# Editing a nanobody against a SnoaL-like protein

The target is a SnoaL-like domain-containing protein from an unclassified Rhodococcus, possibly just one domain of it.

Target sequence: MMTVPSSVTRLEAAINSHNAEEIAACFSLDYVSEVPQYPVRNFIGRETVERNWTKLLARTPDLRARVLRSAINGGEVWSEWEMEGSTTDGAPAVIAGPVIWRTDADGLISWARFYLDPVTSDPTPLP

Starting nanobody binder, numbered sequentially rather than by an antibody scheme: EVQLVESGGGLVQAGGSLRLSCVASGISVSTSALAWYRQPPGNERDWVATILLGLTAYADSVKGRFTVSRDNAKNTLYLQMNSLEPEDTATYYCWDPRRNIWGQGTLVTVSS

Here is the predicted structure of the unmutated complex.
Amino acid sequence: MMTVPSSVTRLEAAINSHNAEEIAACFSLDYVSEVPQYPVRNFIGRETVERNWTKLLARTPDLRARVLRSAINGGEVWSEWEMEGSTTDGAPAVIAGPVIWRTDADGLISWARFYLDPVTSDPTPLP
Amino acid sequence: EVQLVESGGGLVQAGGSLRLSCVASGISVSTSALAWYRQPPGNERDWVATILLGLTAYADSVKGRFTVSRDNAKNTLYLQMNSLEPEDTATYYCWDPRRNIWGQGTLVTVSS
């Protein structure tokens, strides 16, 4: 039996439907989004989820998302994602990384930390 | 250990103002997401406002009347409530969404 949390499968399906409204419906009204590596990308609210995904889907109309694994830890849902597609100029776009979230009593994502980053073929050395 | 302690509730006449405080320990209000919720008598908790770094967001029912802010030196979150109405009567809670930690609440009663 698969133990994938339902919030994970709902979001994966919503992303692959390419419908920003359905994606936003996976999140609570008061949703808090943290992006620890890029704090300027932090935001609050379901309406911003919809706006951000509308822009992303427009830039990457063939985007496909895939959850590689997931786990539950102390009320948090952890999942590992890969997203791939092409930008409108034809360049490949691959994004990968883990995401950590909590759901509210209605099963909606109410808080998340996103650690997604572009995958590059150029192996730039770390400092 | 994270703790959130609300204060500043009380009885206020409609049209009046009140400022609530939430003193935090175990986390820094300057870098943490923190929220205000309220629970009207006999009802579920409703979101009021959230602050994260320089970002703020408000429920439609309180926009323009309520302001969330913080004092980093006192590690305290505030909710300034203006133009209070009887429907604002509730117990107000401070919440850390990352850790799912709530304060004890402070009662606000708005008389007509």

All structures here are models of target and binder together, and all binding outcomes are predictions, not measurements.

## The CDR2 and CDR3 loops

The first candidate puts isoleucine in place of the binder's Leu52, a CDR2 residue lying against the target's Asn42. It is a much poorer predicted binder, and the edit is dropped. The model cannot place it reliably on the target. Isoleucine branches closer to the backbone than leucine, so shape may be the difficulty.

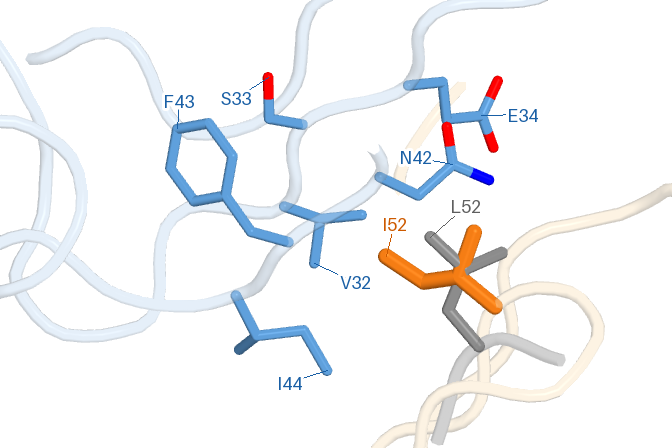
Isoleucine (orange) in place of Leu52 (gray), with target residues in blue, including Glu34, Asn42 and Phe43. Throughout, dashed lines are the polar contacts of just the one model drawn; the description keeps to bonds found in a majority of the models.

Next comes glutamate in place of Pro97, which rests on the target's Trp111 from CDR3. The calculation strongly disfavors it. No dependable binding arrangement emerges, perhaps because a negative charge is a poor neighbor for the target's largely nonpolar Val32 and Trp111.

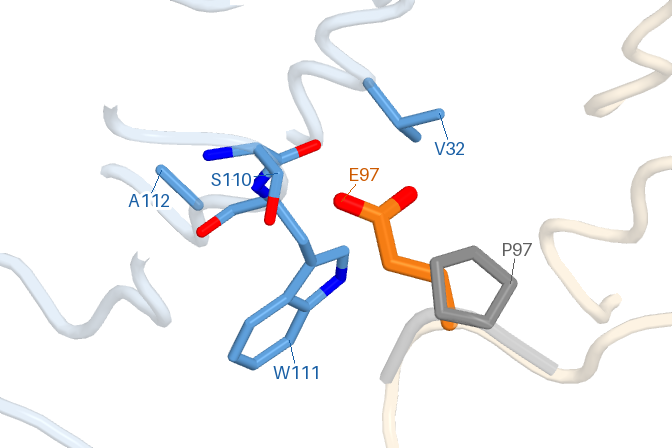
Glutamate in place of Pro97, overlaid on the reference pose near target Val32 and Trp111.

Proline in place of Ile51 changes a CDR2 residue with no consistent hold on the target. The edit is predicted to be highly deleterious. The complex becomes uncertain, and lost side-chain contacts cannot explain why. Proline restricts the backbone and lacks an amide hydrogen, so it may distort the loop's base.

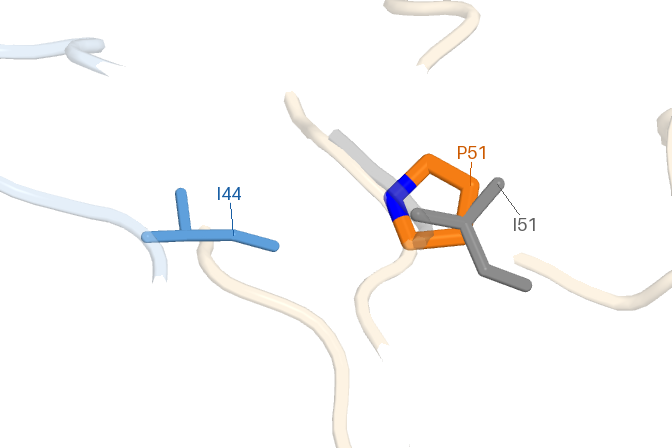
Proline in place of Ile51, overlaid on the reference pose near target Ile44.

Back in CDR3, glutamine takes the place of Asn100, which leans on the target's Arg102. The modelled interface improves, and this candidate becomes the reference. Gln100 keeps that contact and adds a hydrogen bond to the backbone of target Thr103. Its extra methylene probably brings the amide within reach.

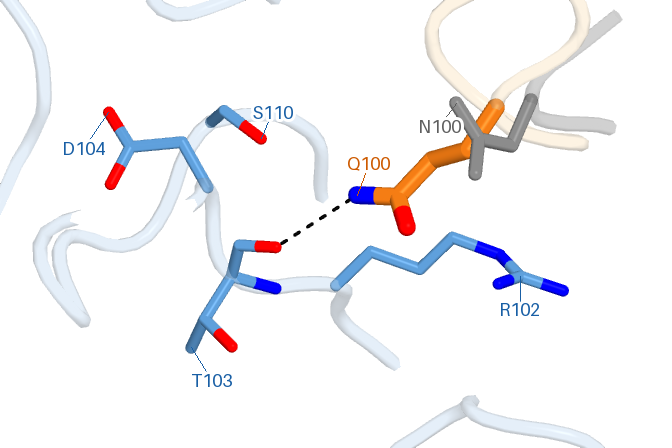
Glutamine in place of Asn100, with target Arg102 and Thr103.

## CDR3 beside the target's Trp111

The binder's Arg98 makes a backbone hydrogen bond to target Arg102, lies against Trp111 and sits near the like charge of Arg113. Valine in its place is expected to hurt considerably. The hydrogen bond and tryptophan contact survive, and the charge pairing disappears, which suggests arginine contributes more than any repulsion costs.

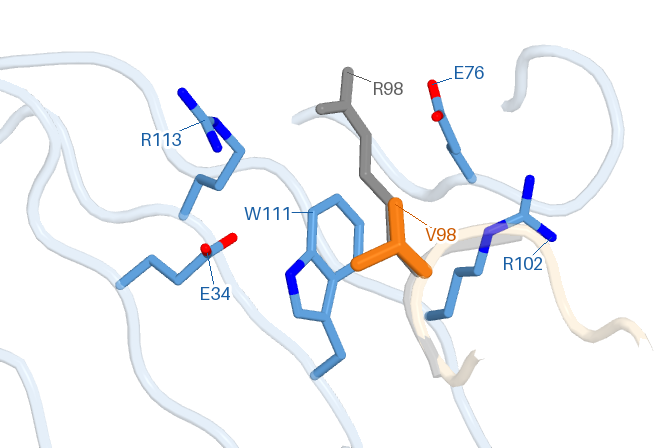
Valine in place of Arg98, with target Arg102, Trp111 and Arg113.

Proline in place of Arg98 tests the same contacts with a rigid ring. This candidate is a poorer predicted binder, though the loss is smaller than with valine. Pro98 retains the backbone bond and the Trp111 contact, while the binder's Pro97 settles more firmly against that tryptophan, possibly offsetting some damage.

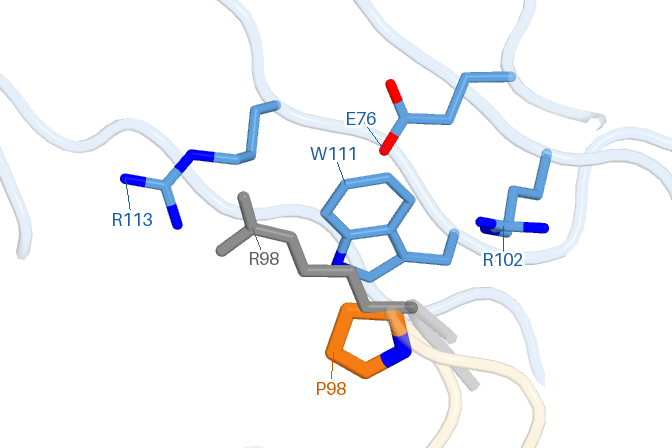
Proline in place of Arg98, with target Arg102 and Trp111.

Lysine in place of Arg98 keeps a positive charge beside the target's Trp111 and Arg113. The calculation disfavors it, so arginine stays. The contacts are unchanged and offer no explanation. Arginine's flat guanidinium group may suit this surface better than lysine's compact amine.

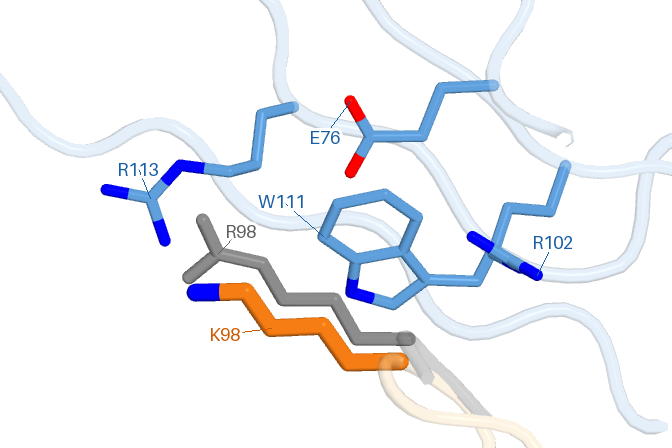
Lysine in place of Arg98, with target Glu76, Trp111 and Arg113.

## CDR2 near the target's Asn42

The binder's Leu53 only grazes the target's Pro39 and Asn42. Aspartate in its place is predicted to be beneficial and joins Gln100 in the reference. Asp53 makes no persistent contact in this model, but the binder's Ala33, in CDR1, now meets target Val32. Replacing a presumably exposed greasy side chain may let the binder settle differently.

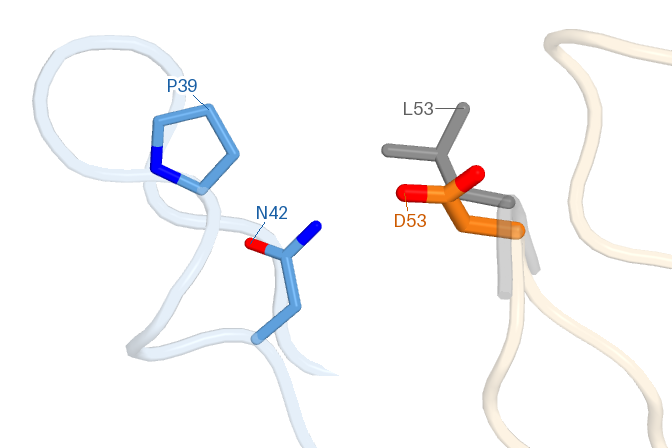
Aspartate in place of Leu53, with target Pro39 and Asn42.

## Across the target's strands and loops

Leucine in place of Arg98 brings a purely nonpolar side chain to the position touching target Arg102 and Trp111. The modelled interface deteriorates sharply. Both contacts persist and the like charge near Arg113 is gone, so hydrophobic bulk apparently cannot substitute for arginine.

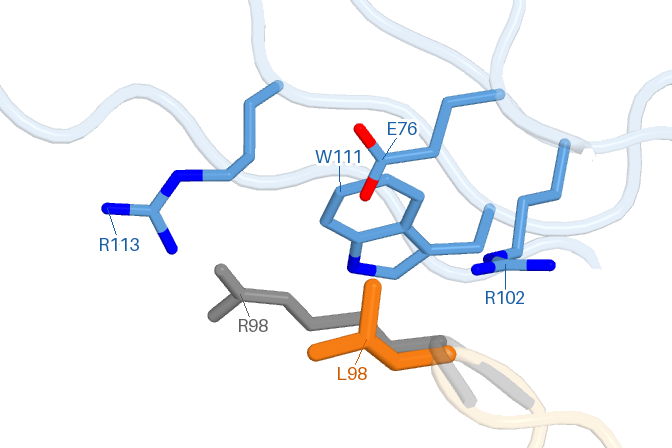
Leucine in place of Arg98, with target Arg102, Trp111 and Arg113.

In CDR2, Thr50 nestles against the target's Ile44. Arginine in its place gives a far poorer predicted binder. The model finds no trustworthy docking, plausibly because a long, charged side chain cannot fit where a small one meets a nonpolar surface.

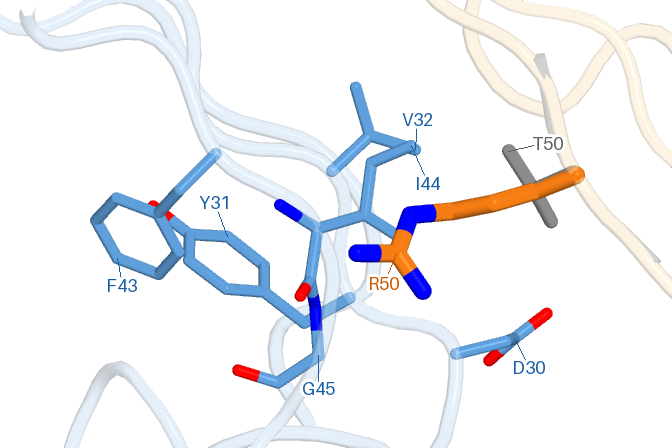
Arginine in place of Thr50, overlaid on the reference pose near target Val32 and Ile44.

In the current reference, the binder's Pro97 only brushes target Val32, Arg102, Ser110 and Trp111. Aspartate in its place is strongly disfavored by the calculation. Asp97 makes a backbone hydrogen bond to Arg102, but the binder's Gln100 loses its bond to target Thr103. As with glutamate, an acid seems ill suited to this spot.

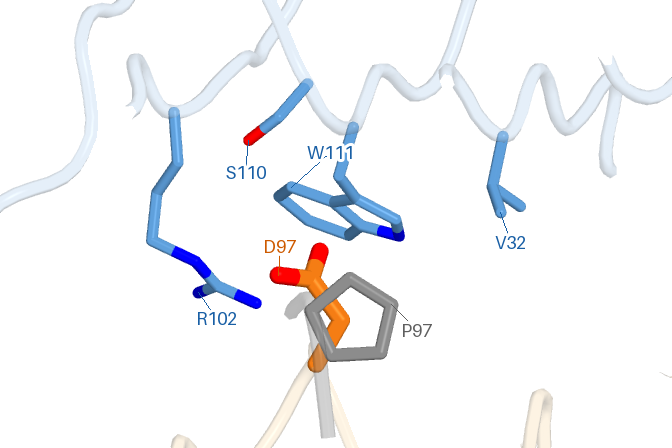
Aspartate in place of Pro97, with target Val32, Arg102 and Trp111.

Threonine in place of Arg98 offers a small polar group where arginine meets the target's Arg102 and Trp111. It is expected to hurt badly. Thr98 keeps those contacts and even hydrogen-bonds to Trp111, yet the link from binder Gln100 to target Thr103 breaks. A local gain may come at the expense of the loop's overall placement.

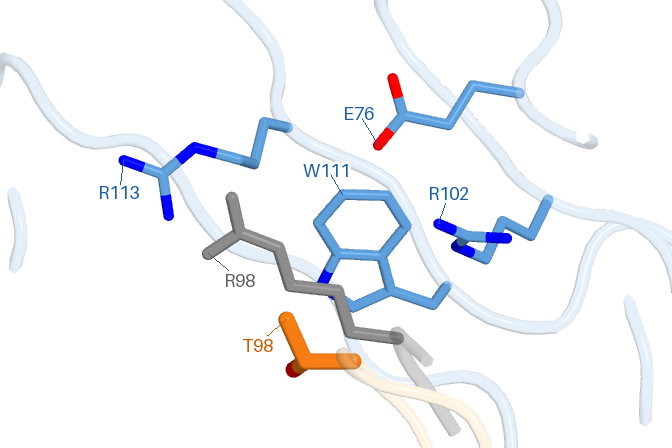
Threonine in place of Arg98, with target Arg102 and Trp111.

Tyrosine in place of Pro97 puts an aromatic ring where proline skims the target's Val32 and Trp111. The modelled interface improves greatly, making this the new reference. Tyr97 presses against target Asp30, Val32 and Trp111 and hydrogen-bonds to Asp30, while the binder's Leu55 gains contact with target Ile44. The ring probably fills space that proline leaves empty, with its hydroxyl reaching the acid.

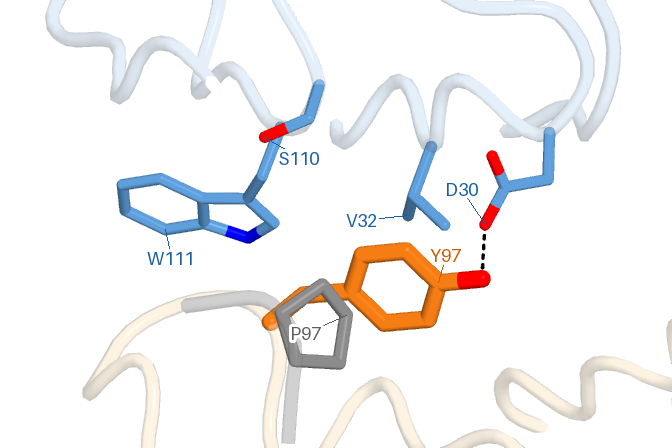
Tyrosine in place of Pro97, with target Asp30, Val32 and Trp111.

Histidine in place of Tyr97 presents a smaller ring to those same target residues. The change is predicted to be severely deleterious. His97 still touches Asp30, Val32 and Trp111, but the hydrogen bond is missing and binder Leu55 slips off target Ile44. Aromatic character alone appears insufficient.

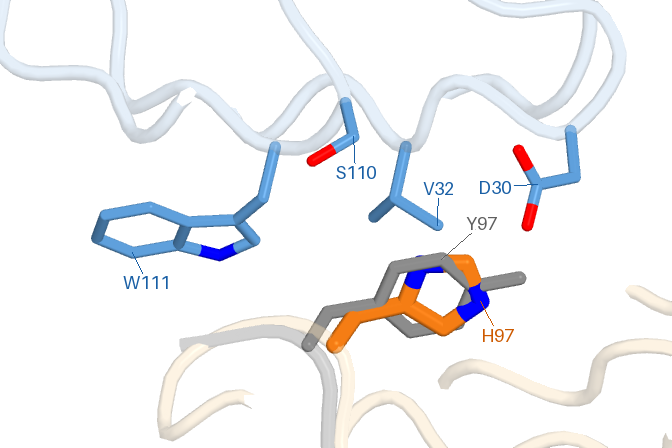
Histidine in place of Tyr97, with target Asp30, Val32 and Trp111.

The binder's Leu55 in CDR2 lies across target Asn42, Phe43 and Ile44. Isoleucine in its place is predicted to be about neutral, and the reference keeps leucine. Ile55 holds Asn42 and Ile44 but lets go of Phe43, suggesting that this last contact matters little.

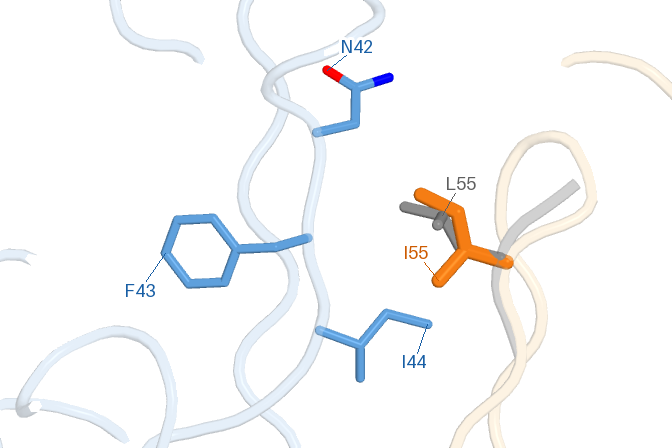
Isoleucine in place of Leu55, with target Asn42, Phe43 and Ile44.

Leucine in place of Tyr97 removes both ring and hydroxyl from the site formed by target Asp30, Val32 and Trp111. This candidate is a much poorer predicted binder. Leu97 reaches Val32 and Trp111 but not Asp30, and the binder's Ala33 and Trp47 lose their respective contacts with target Val32 and Leu29. Together with histidine, this points to tyrosine's reach and hydrogen bond as likely anchors.

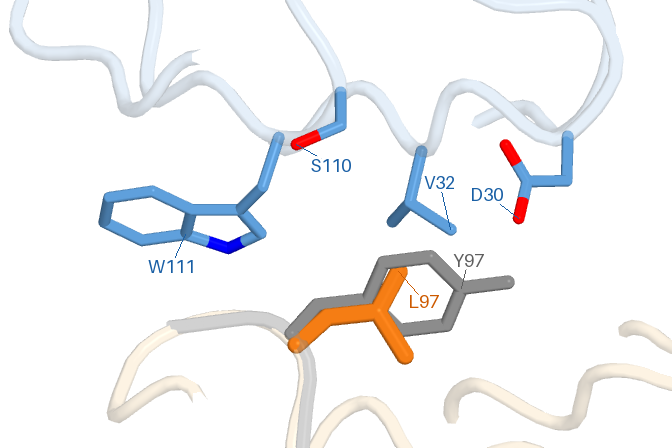
Leucine in place of Tyr97, with target Asp30, Val32 and Trp111.

## The whole interface

The best design carries Asp53, Tyr97 and Gln100. It is a far better predicted binder than the start, with a confidently modelled interface.

Final binder: EVQLVESGGGLVQAGGSLRLSCVASGISVSTSALAWYRQPPGNERDWVATILDGLTAYADSVKGRFTVSRDNAKNTLYLQMNSLEPEDTATYYCWDYRRQIWGQGTLVTVSS

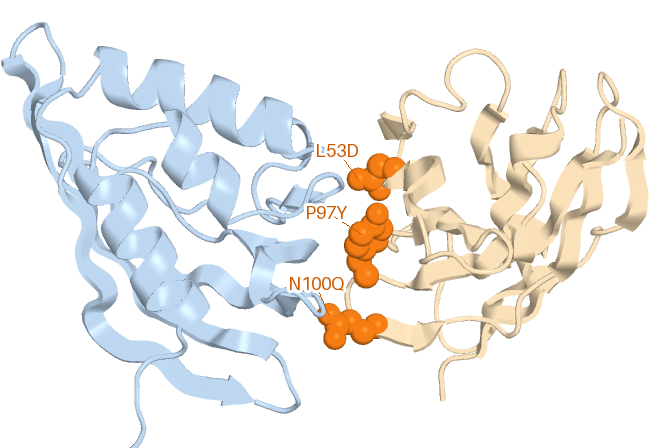
The final complex, with target in pale blue, binder in pale orange and side chains that differ from the start as orange spheres.

In CDR3, the predictions favor tyrosine at binder position 97, covering the target's Val32 and Trp111 while hydrogen-bonding to Asp30. The binder's framework residues Tyr37 and Trp47, never edited, also engage that aspartate. Position 100 prefers glutamine, long enough to reach the backbone of target Thr103. Position 98 prefers arginine despite the nearby target Arg113. In the final model it forms a salt bridge with target Glu76, which may help explain why every replacement falls short, with lysine and proline losing least.

In CDR2, the calculations favor a small residue such as Thr50 against target Ile44, and leucine at 52 against target Glu34 and Asn42. Position 55 accepts leucine or isoleucine. Position 53 prefers aspartate to leucine, and Asp53 hydrogen-bonds to target Asn42 in the final model.

The predictions argue against arginine at binder position 50, proline at 51, isoleucine at 52, replacing Arg98, and an acid, histidine or leucine at 97.